Engineer: The target is an acyl-CoA thioesterase from Nitriliruptor sp. The site is a run of strands with neighboring loops and helices, including residues near both ends of the chain.

Target sequence: MPTTLRVRFHELDPYGHVNHAVYLTYLEVARIDHLAARGIDLLELAGRTGAQLVVAGIEVDELAAAVAGDELTVTCTLQERRRASARFVQEIHREASVLVRARVRTAMIDPAGRAVALPEELVTAMEGPVAR

Starting antibody Fv: VH: QVQLQQSDAELVKPGASVKISCKASGYSFTDSHLHWVKQKPEQGLEWIGYIIPGIGKTKYNEKFKGKATLTADKSSSTAYMQLNSLTSEDSAVYFCKMSAFDYWGQGTTLTVSS VL: DIVMTQSQKFMSTSLGNRVSVTCKASQNVGRRVAWFQQKPGQSPKTLIYSASYRNSGVPDRFTGSGSGTDFTLTINNVQSEDLAEYFCQQSENVPVTFGGGTKLEIK

Predicted starting complex, target first:
């Protein structure tokens, strides 16, 4: 389930473009929405399993600026899933224009900071269709 | 590995309708923009429109409004393009393309002949 | 609609040479230009997006440059597998539009 949003005036830098750090927030919300649409609440999962899905790395290409009033679609697509990690490709669109493209590496981490296997329910959600 | 598998070539009569499918394999379907493109040998490539399968949002090239209808079935990871009131001008190869990963389907040849 | 013009419909070259395929937009499209390769009988393959970003798996001998209205795809050290037609595309404005294509022949 992609996230749709409208750029707010207070999200702008002094030049009238969306602040660079705000794009990271848009991307995060879209990952949360993607998993929630598939039946996963990440906070509930962490509480039950003792392990958290964290961002291990992110590469962001800011290809064009977004401005106030833009209606954006933020996508989240699973690229690769391994035993303890998953990679997502995310895009921020204004219509057909890709304004931002990101590649996000996530990992499942226990309280000691060690990588652990993704829980089976999370794997099923990442790889499956949107739940209703 | 993600692939886009399109339905087989179609031979149809003028005035009919056809529904071309584009099935995503792997993990990548619902949240990417999926574009449809028409290719005729002498005219090159024409953009028909896109669908965002997760929310069903569509955008059409005005030239194809009324000709093409884009839909998607999230549960089967399949997008569809229906072409109506077919004429010889609709004979072409049609591609689907996923924005994420920049994957193209193999193409579906449509021949409209009496 | 934004017209994308590829003035050279055909180009011929030898292995190892450098070639440049040009594309001109009828109005400013910023950097929202992509380049595609289409080999005979195949679907298009994305080479370059956003004027200069190489798509995953594309050899570094392919480079894109330009912004605004003038764009170039450069192929260094041309290989026999580069026999193909090359298209530019803008996505700044709807409808998305493509150039007419440039066919590259390898002698």
């Amino acid at each position: 389930m992609p996230t749709t949003l409208r750029v707010r005036f207070h999200e702008l830098d002094p030049y009238g473009h969306v602040n660079h750090a705000v794009y990271l927030t848009y991307l995060e919300v879209a990952r949360i929405d993607h998993l929630a649409a598939r039946g996963i609440d990440l906070l509930e999962l962490a509480g039950r399993t003792g392990a958290q899905l964290v961002v291990a790395g992110i590469e962001v290409d800011e290809l064009a600026a977004a401005v106030a009033g833009d209606e954006l679609t933020v996508t989240c697509t699973l690229q690769e899933r391994r035993r303890a990690s998953a990679r997502f490709v995310q895009e921020i669109h204004r219509e057909a224009s890709v304004l931002v493209r990101a590649r996000v590496r996530t990992a499942m981490i226990d309280p000691a900071g060690r990588a652990v296997a993704l829980p089976e329910e999370l794997v099923t959600a990442m790889e499956g269709p949107v739940a209703r | 590995q993600v692939q886009l598998q399109q339905s087989d070539a179609e031979l149809v009569k003028p005035g009919a309708s056809v529904k071309i499918s584009c099935k995503a394999s792997g993990y990548s379907f619902t949240d990417s923009h999926l574009h449809w493109v028409k290719q005729k040998p002498e005219q090159g490539l024409e953009w028909i429109g896109y669908i965002i399968p997760g929310i069903g949002k569509t955008k059409y090239n005005e030239k194809f409004k009324g000709k093409a209808t884009l839909t998607a079935d999230k549960s089967s990871s399949t997008a569809y393009m229906q072409l109506n009131s077919l004429t010889s001008e609709d004979s072409a190869v049609y591609f689907c393309k996923m924005s994420a990963f920049d994957y193209w389907g193999q193409g579906t040849t449509l021949t409209v002949s009496s | 609609d934004i017209v994308m013009t590829q003035s050279q419909k055909f180009m011929s070259t030898s292995l190892g040479n450098r070639v440049s395929v040009t594309c001109k937009a009828s109005q400013n499209v910023g950097r929202r230009v992509a380049w595609f390769q289409q080999k005979p009988g195949q679907s298009p393959k994305t080479l370059i997006y956003s004027a200069s970003y190489r798509n995953s798996g594309v050899p570094d001998r392919f480079t894109g440059s330009g912004s605004g209205t003038d764009f170039t795809l450069t192929i260094n050290n041309v290989q026999s597998e580069d026999l193909a037609e090359y298209f530019c595309q803008q996505s700044e404005n709807v409808p998305v539009t493509f150039g007419g294509g440039t066919k590259l022949e390898i002698k």

Analyst: Every structure and outcome here is computed, and none is measured. HC and LC mark the antibody's heavy and light chains, each numbered sequentially. Residues without either label are the target's.

Engineer: The first step pairs HC Y27R with HC Y50M. HC Tyr27 rests against target Leu78 and Glu127, and HC Tyr50 hydrogen-bonds to Glu95. What happens?

Analyst: Predicted affinity falls. Arginine keeps the same neighbors, while methionine lies against Glu95 and Ala96 without the hydrogen bond. That loss may contribute, along with packing lost elsewhere at Val130 and Gln79.

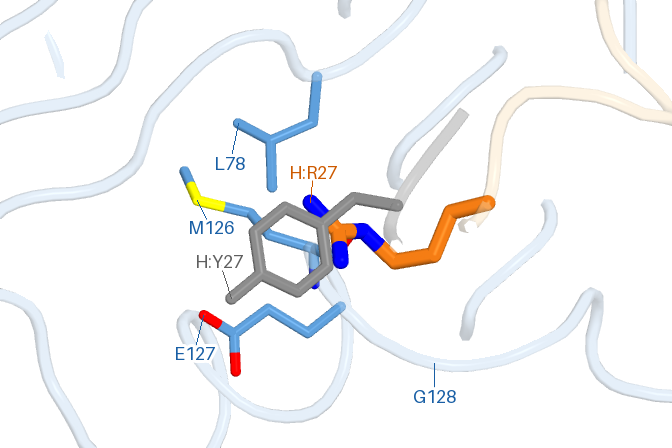
HC Y27R, with the old side chain gray, the new one orange, and target Leu78 and Glu127 blue. Only one of the repeated predictions is pictured each time, with dashes for its possible hydrogen bonds; a bond that most other predictions lack is treated as absent in the text.

Engineer: What about HC A100R with LC S50I? The alanine touches target Thr77, and the serine Leu63.

Analyst: The predicted loss is large, and no reliable pose emerges. Arginine may be too bulky here, but there are no contacts to confirm that.

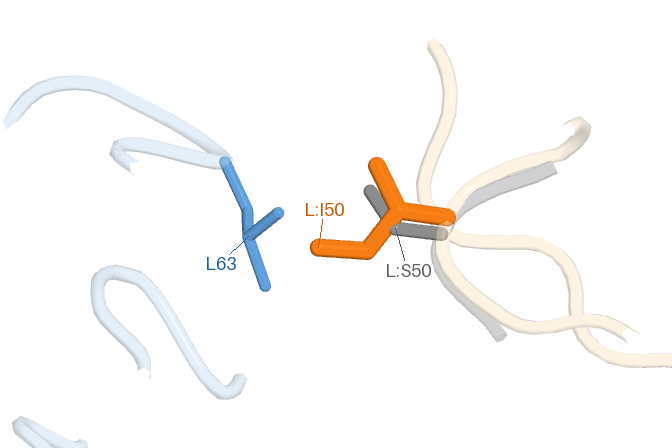
LC S50I beside target Leu63, overlaid on the earlier pose.

Engineer: And HC T30I with HC S99A? The threonine hydrogen-bonds to Arg38 and touches Val130. The serine bonds to Glu91 and, through its backbone, Arg101.

Analyst: The predicted effect is neutral, so the starting design remains the parent, the one that mutations build on. Isoleucine keeps Val130, but those hydrogen bonds disappear, as does a salt bridge from HC Asp102. The contacts don't explain this tolerance.

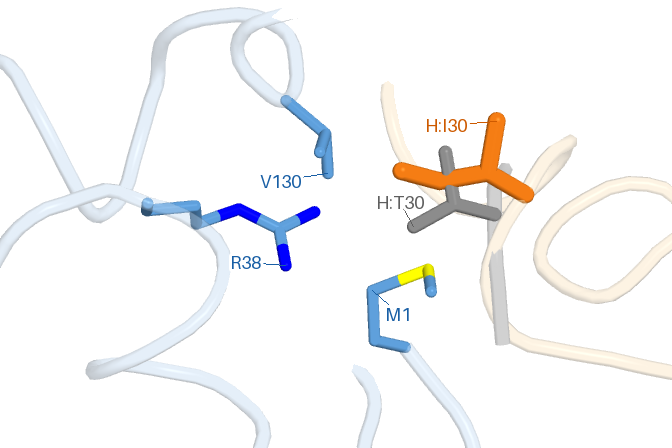
HC T30I near target Arg38 and Val130.

Engineer: Next is HC D102K with LC S50I. The aspartate forms that salt bridge, to Arg101, and the serine meets Leu63.

Analyst: The calculation strongly disfavors the pair, and the pose is uncertain. Lysine could repel Arg101, but both large losses share LC S50I, so the isoleucine is also suspect.

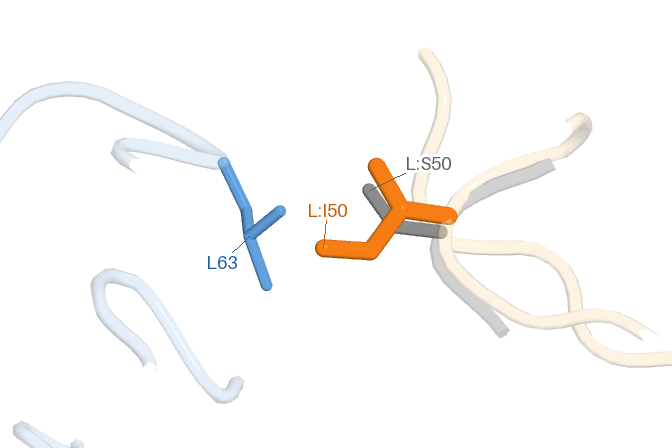
LC S50I and target Leu63, overlaid on the parent's pose.

Engineer: What does HC I55L do alone? This CDR-H2 isoleucine sits against target Pro2.

Analyst: It is predicted to stabilize the complex and joins the parent. Leucine still meets Pro2, while LC Arg32 gains a hydrogen bond to the Leu63 backbone and LC Val94 reaches Glu95. Moving the side chain's branch may let the Fv settle differently.

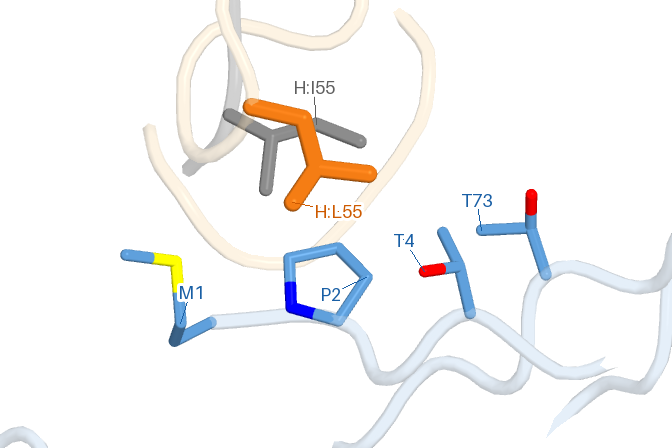
HC I55L near target Met1, Pro2 and Thr4.

Engineer: Now take HC S32D with LC N55L. The serine touches Thr75, and the asparagine has no steady partner.

Analyst: Predicted affinity holds about level, and neither is kept. Aspartate sits near the like-charged Glu91, and leucine only grazes Arg101, so neither appears to add a useful contact.

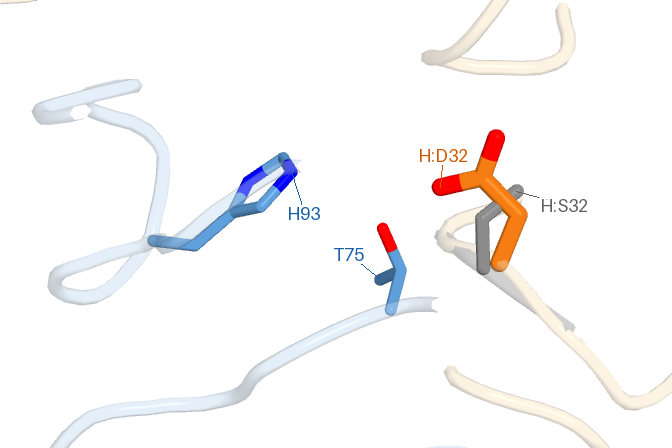
HC S32D near target Thr75 and His93.

Engineer: How about HC H33F with LC R32M? The histidine lies against Thr73 and His93. The arginine touches Ala64 and bonds to the Leu63 backbone.

Analyst: That gives a predicted gain, and both carry forward. Phenylalanine keeps the old contacts and adds Thr75, methionine rests on Leu63 and Ala64, and the LC Glu92 backbone bonds to Ser97. Both patches seem to suit nonpolar side chains, though neither mutation is isolated.

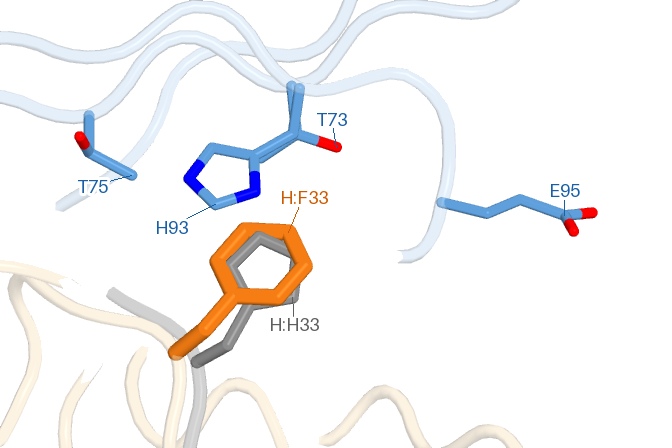
HC H33F among target Thr73, Thr75 and His93.

Engineer: Then HC T30I with HC G54W? The threonine now touches just Val130, and the glycine skims Met1 and Pro2.

Analyst: There is little predicted change, so the parent stays. Tryptophan covers Met1, Pro2 and Ala37, while isoleucine hardly reaches Arg38. Losses elsewhere, including the salt bridge from HC Lys59 to Glu95, may offset the added packing.

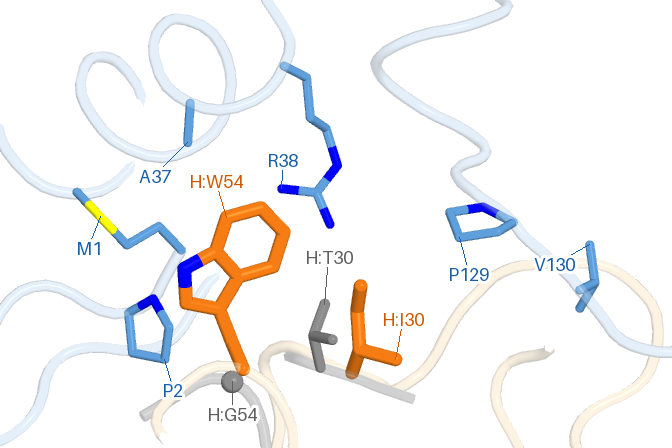
HC G54W and HC T30I near target Met1, Pro2, Ala37 and Arg38.

Engineer: This step combines HC Y27S and HC Y50M. In this parent, the first tyrosine contacts Thr77, and the second Glu95 and Ala96.

Analyst: The predicted effect is negative. Serine only brushes Arg38 and Met126 through Gly128, methionine keeps the same partners, and LC Met32 loses Ala64. Both pairs containing HC Y50M lose, hinting that the tyrosine matters there.

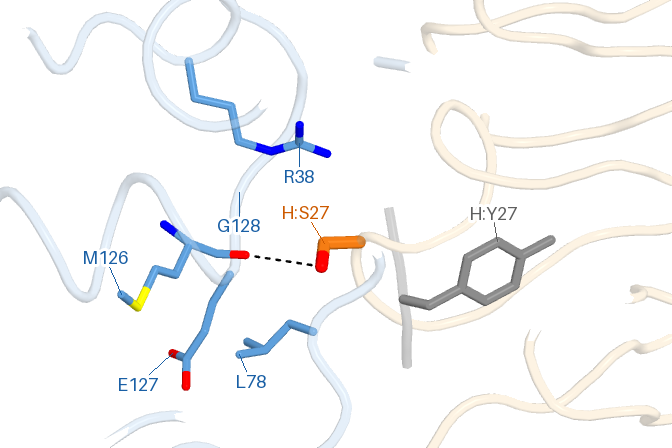
HC Y27S near target Arg38 and Glu127, with the parent overlaid on the new pose.

Engineer: What of HC A100I with LC Y53F? The alanine lightly touches Thr77 and Glu91, and the tyrosine lies on Asp61 and Leu63.

Analyst: The calculation is indifferent, and the parent stands. Isoleucine contacts Val89 and Glu91 without evident benefit. Phenylalanine keeps both partners, suggesting the hydroxyl is dispensable.

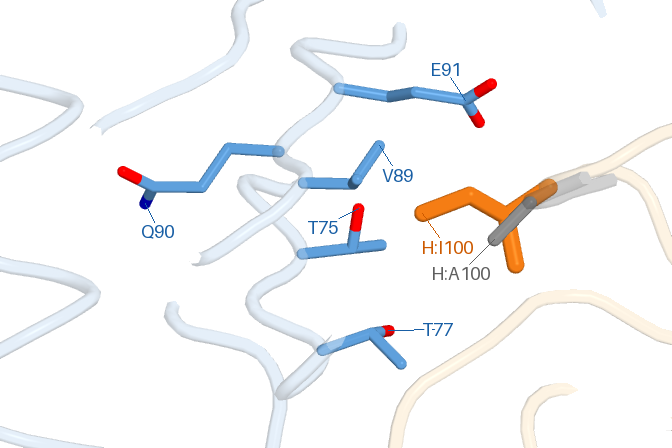
HC A100I near target Thr77, Val89 and Glu91.

Engineer: And HC Y27N with HC S32D? The tyrosine touches Thr77, while the serine now lacks a steady contact.

Analyst: Predicted affinity rises, making this the parent. Asparagine nestles against Glu127 and Gly128 and hydrogen-bonds to the Glu127 backbone, while its own backbone bonds to Arg38. Aspartate again sits near Glu91. The new bonds are a plausible cause, but neither mutation appears alone.

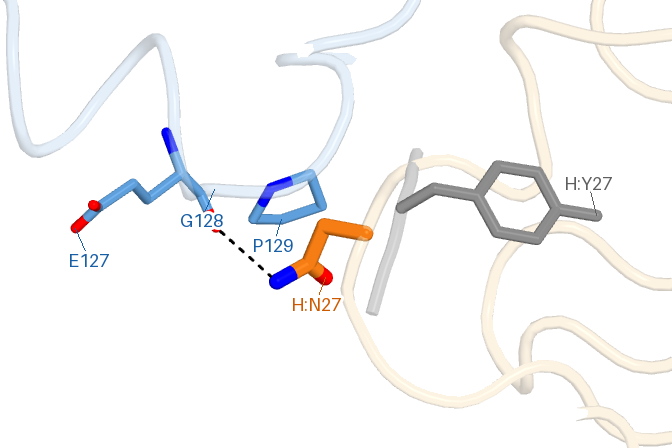
HC Y27N near target Glu127 and Gly128, with the earlier binder overlaid on the new pose.

Engineer: Consider HC D31Q. This CDR-H1 aspartate bonds to the Met1 backbone and forms a salt bridge with Arg38.

Analyst: It is predicted to destabilize the complex. Glutamine keeps the Met1 bond and adds others to His34 and the Cys76 backbone, but gives up the salt bridge. The charge pair is probably worth more than the extra neutral contacts.

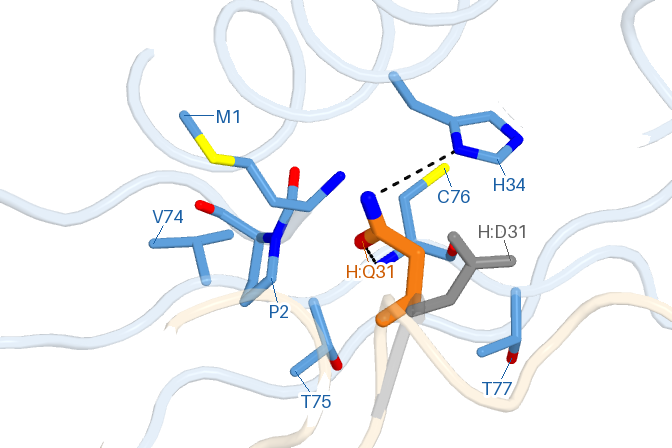
HC D31Q among target Met1, His34 and Cys76.

Engineer: What follows from LC M32V with LC S50L? The methionine contacts Ala64, and the serine Leu63.

Analyst: The result is a predicted loss, despite new HC contacts with Glu71 and Glu95. The shorter valine scarcely reaches Ala64 and Val98. Leucine meets Leu63, but LC Tyr49 loses it, so either reduced reach or crowding could be responsible.

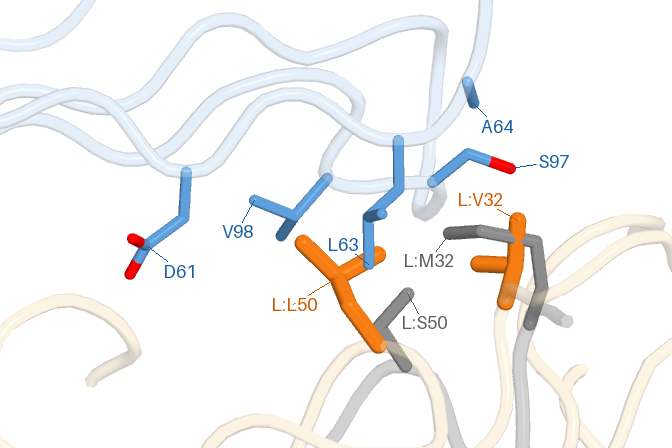
LC M32V and LC S50L near target Leu63, Ala64 and Val98.

Engineer: And HC T30F with LC S91P? The threonine rests on Val130, and the serine's backbone bonds to Ser97.

Analyst: The pair is disfavored by the calculation. Phenylalanine keeps Val130, but proline loses the Ser97 bond, perhaps by constraining the loop. The links from HC Asn27 to Arg38 and HC Lys59 to Glu95 also go.

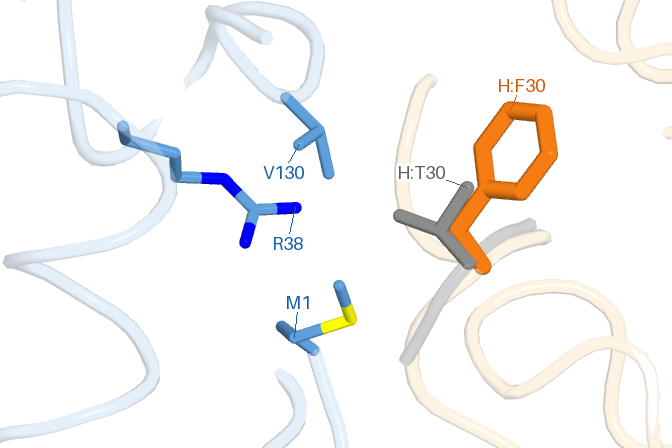
HC T30F near target Met1, Arg38 and Val130.

Engineer: Which design comes out best?

Analyst: The one carrying HC Y27N, S32D, H33F and I55L, plus LC R32M. It shows a large predicted gain over the start, with a confidently modelled interface.

Final sequence: VH: QVQLQQSDAELVKPGASVKISCKASGNSFTDDFLHWVKQKPEQGLEWIGYIIPGLGKTKYNEKFKGKATLTADKSSSTAYMQLNSLTSEDSAVYFCKMSAFDYWGQGTTLTVSS VL: DIVMTQSQKFMSTSLGNRVSVTCKASQNVGRMVAWFQQKPGQSPKTLIYSASYRNSGVPDRFTGSGSGTDFTLTINNVQSEDLAEYFCQQSENVPVTFGGGTKLEIK

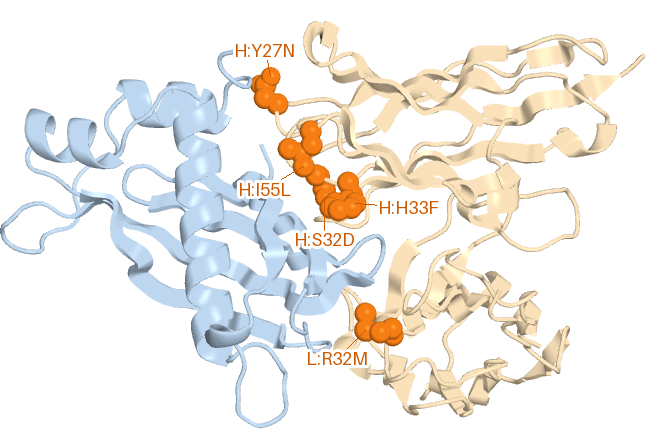
The whole complex, with the target pale blue, the binder pale orange and the mutated side chains as orange spheres.

Engineer: So what does this target want from a binder?

Analyst: The predictions favor polar contacts from CDR-H1: an acidic HC Asp31 facing Arg38, and HC Asn27 bonding to the Glu127 backbone. They favor nonpolar packing from HC Leu55 on Pro2, HC Phe33 on Thr73, Thr75 and His93, and LC Met32 on Ala64. Of these, only HC Asp31 and HC Leu55 have support from single mutations.

The modelled interface also rests on the aromatic HC Tyr50, HC Phe101, LC Tyr49 and LC Tyr53, and on a positive HC Lys59 opposite Glu95. Avoid neutralizing HC Asp31. More tentatively, the paired mutations argue against bulky side chains at LC 50, positive charges at HC 100 or 102, methionine at HC 50, valine at LC 32 and proline at LC 91.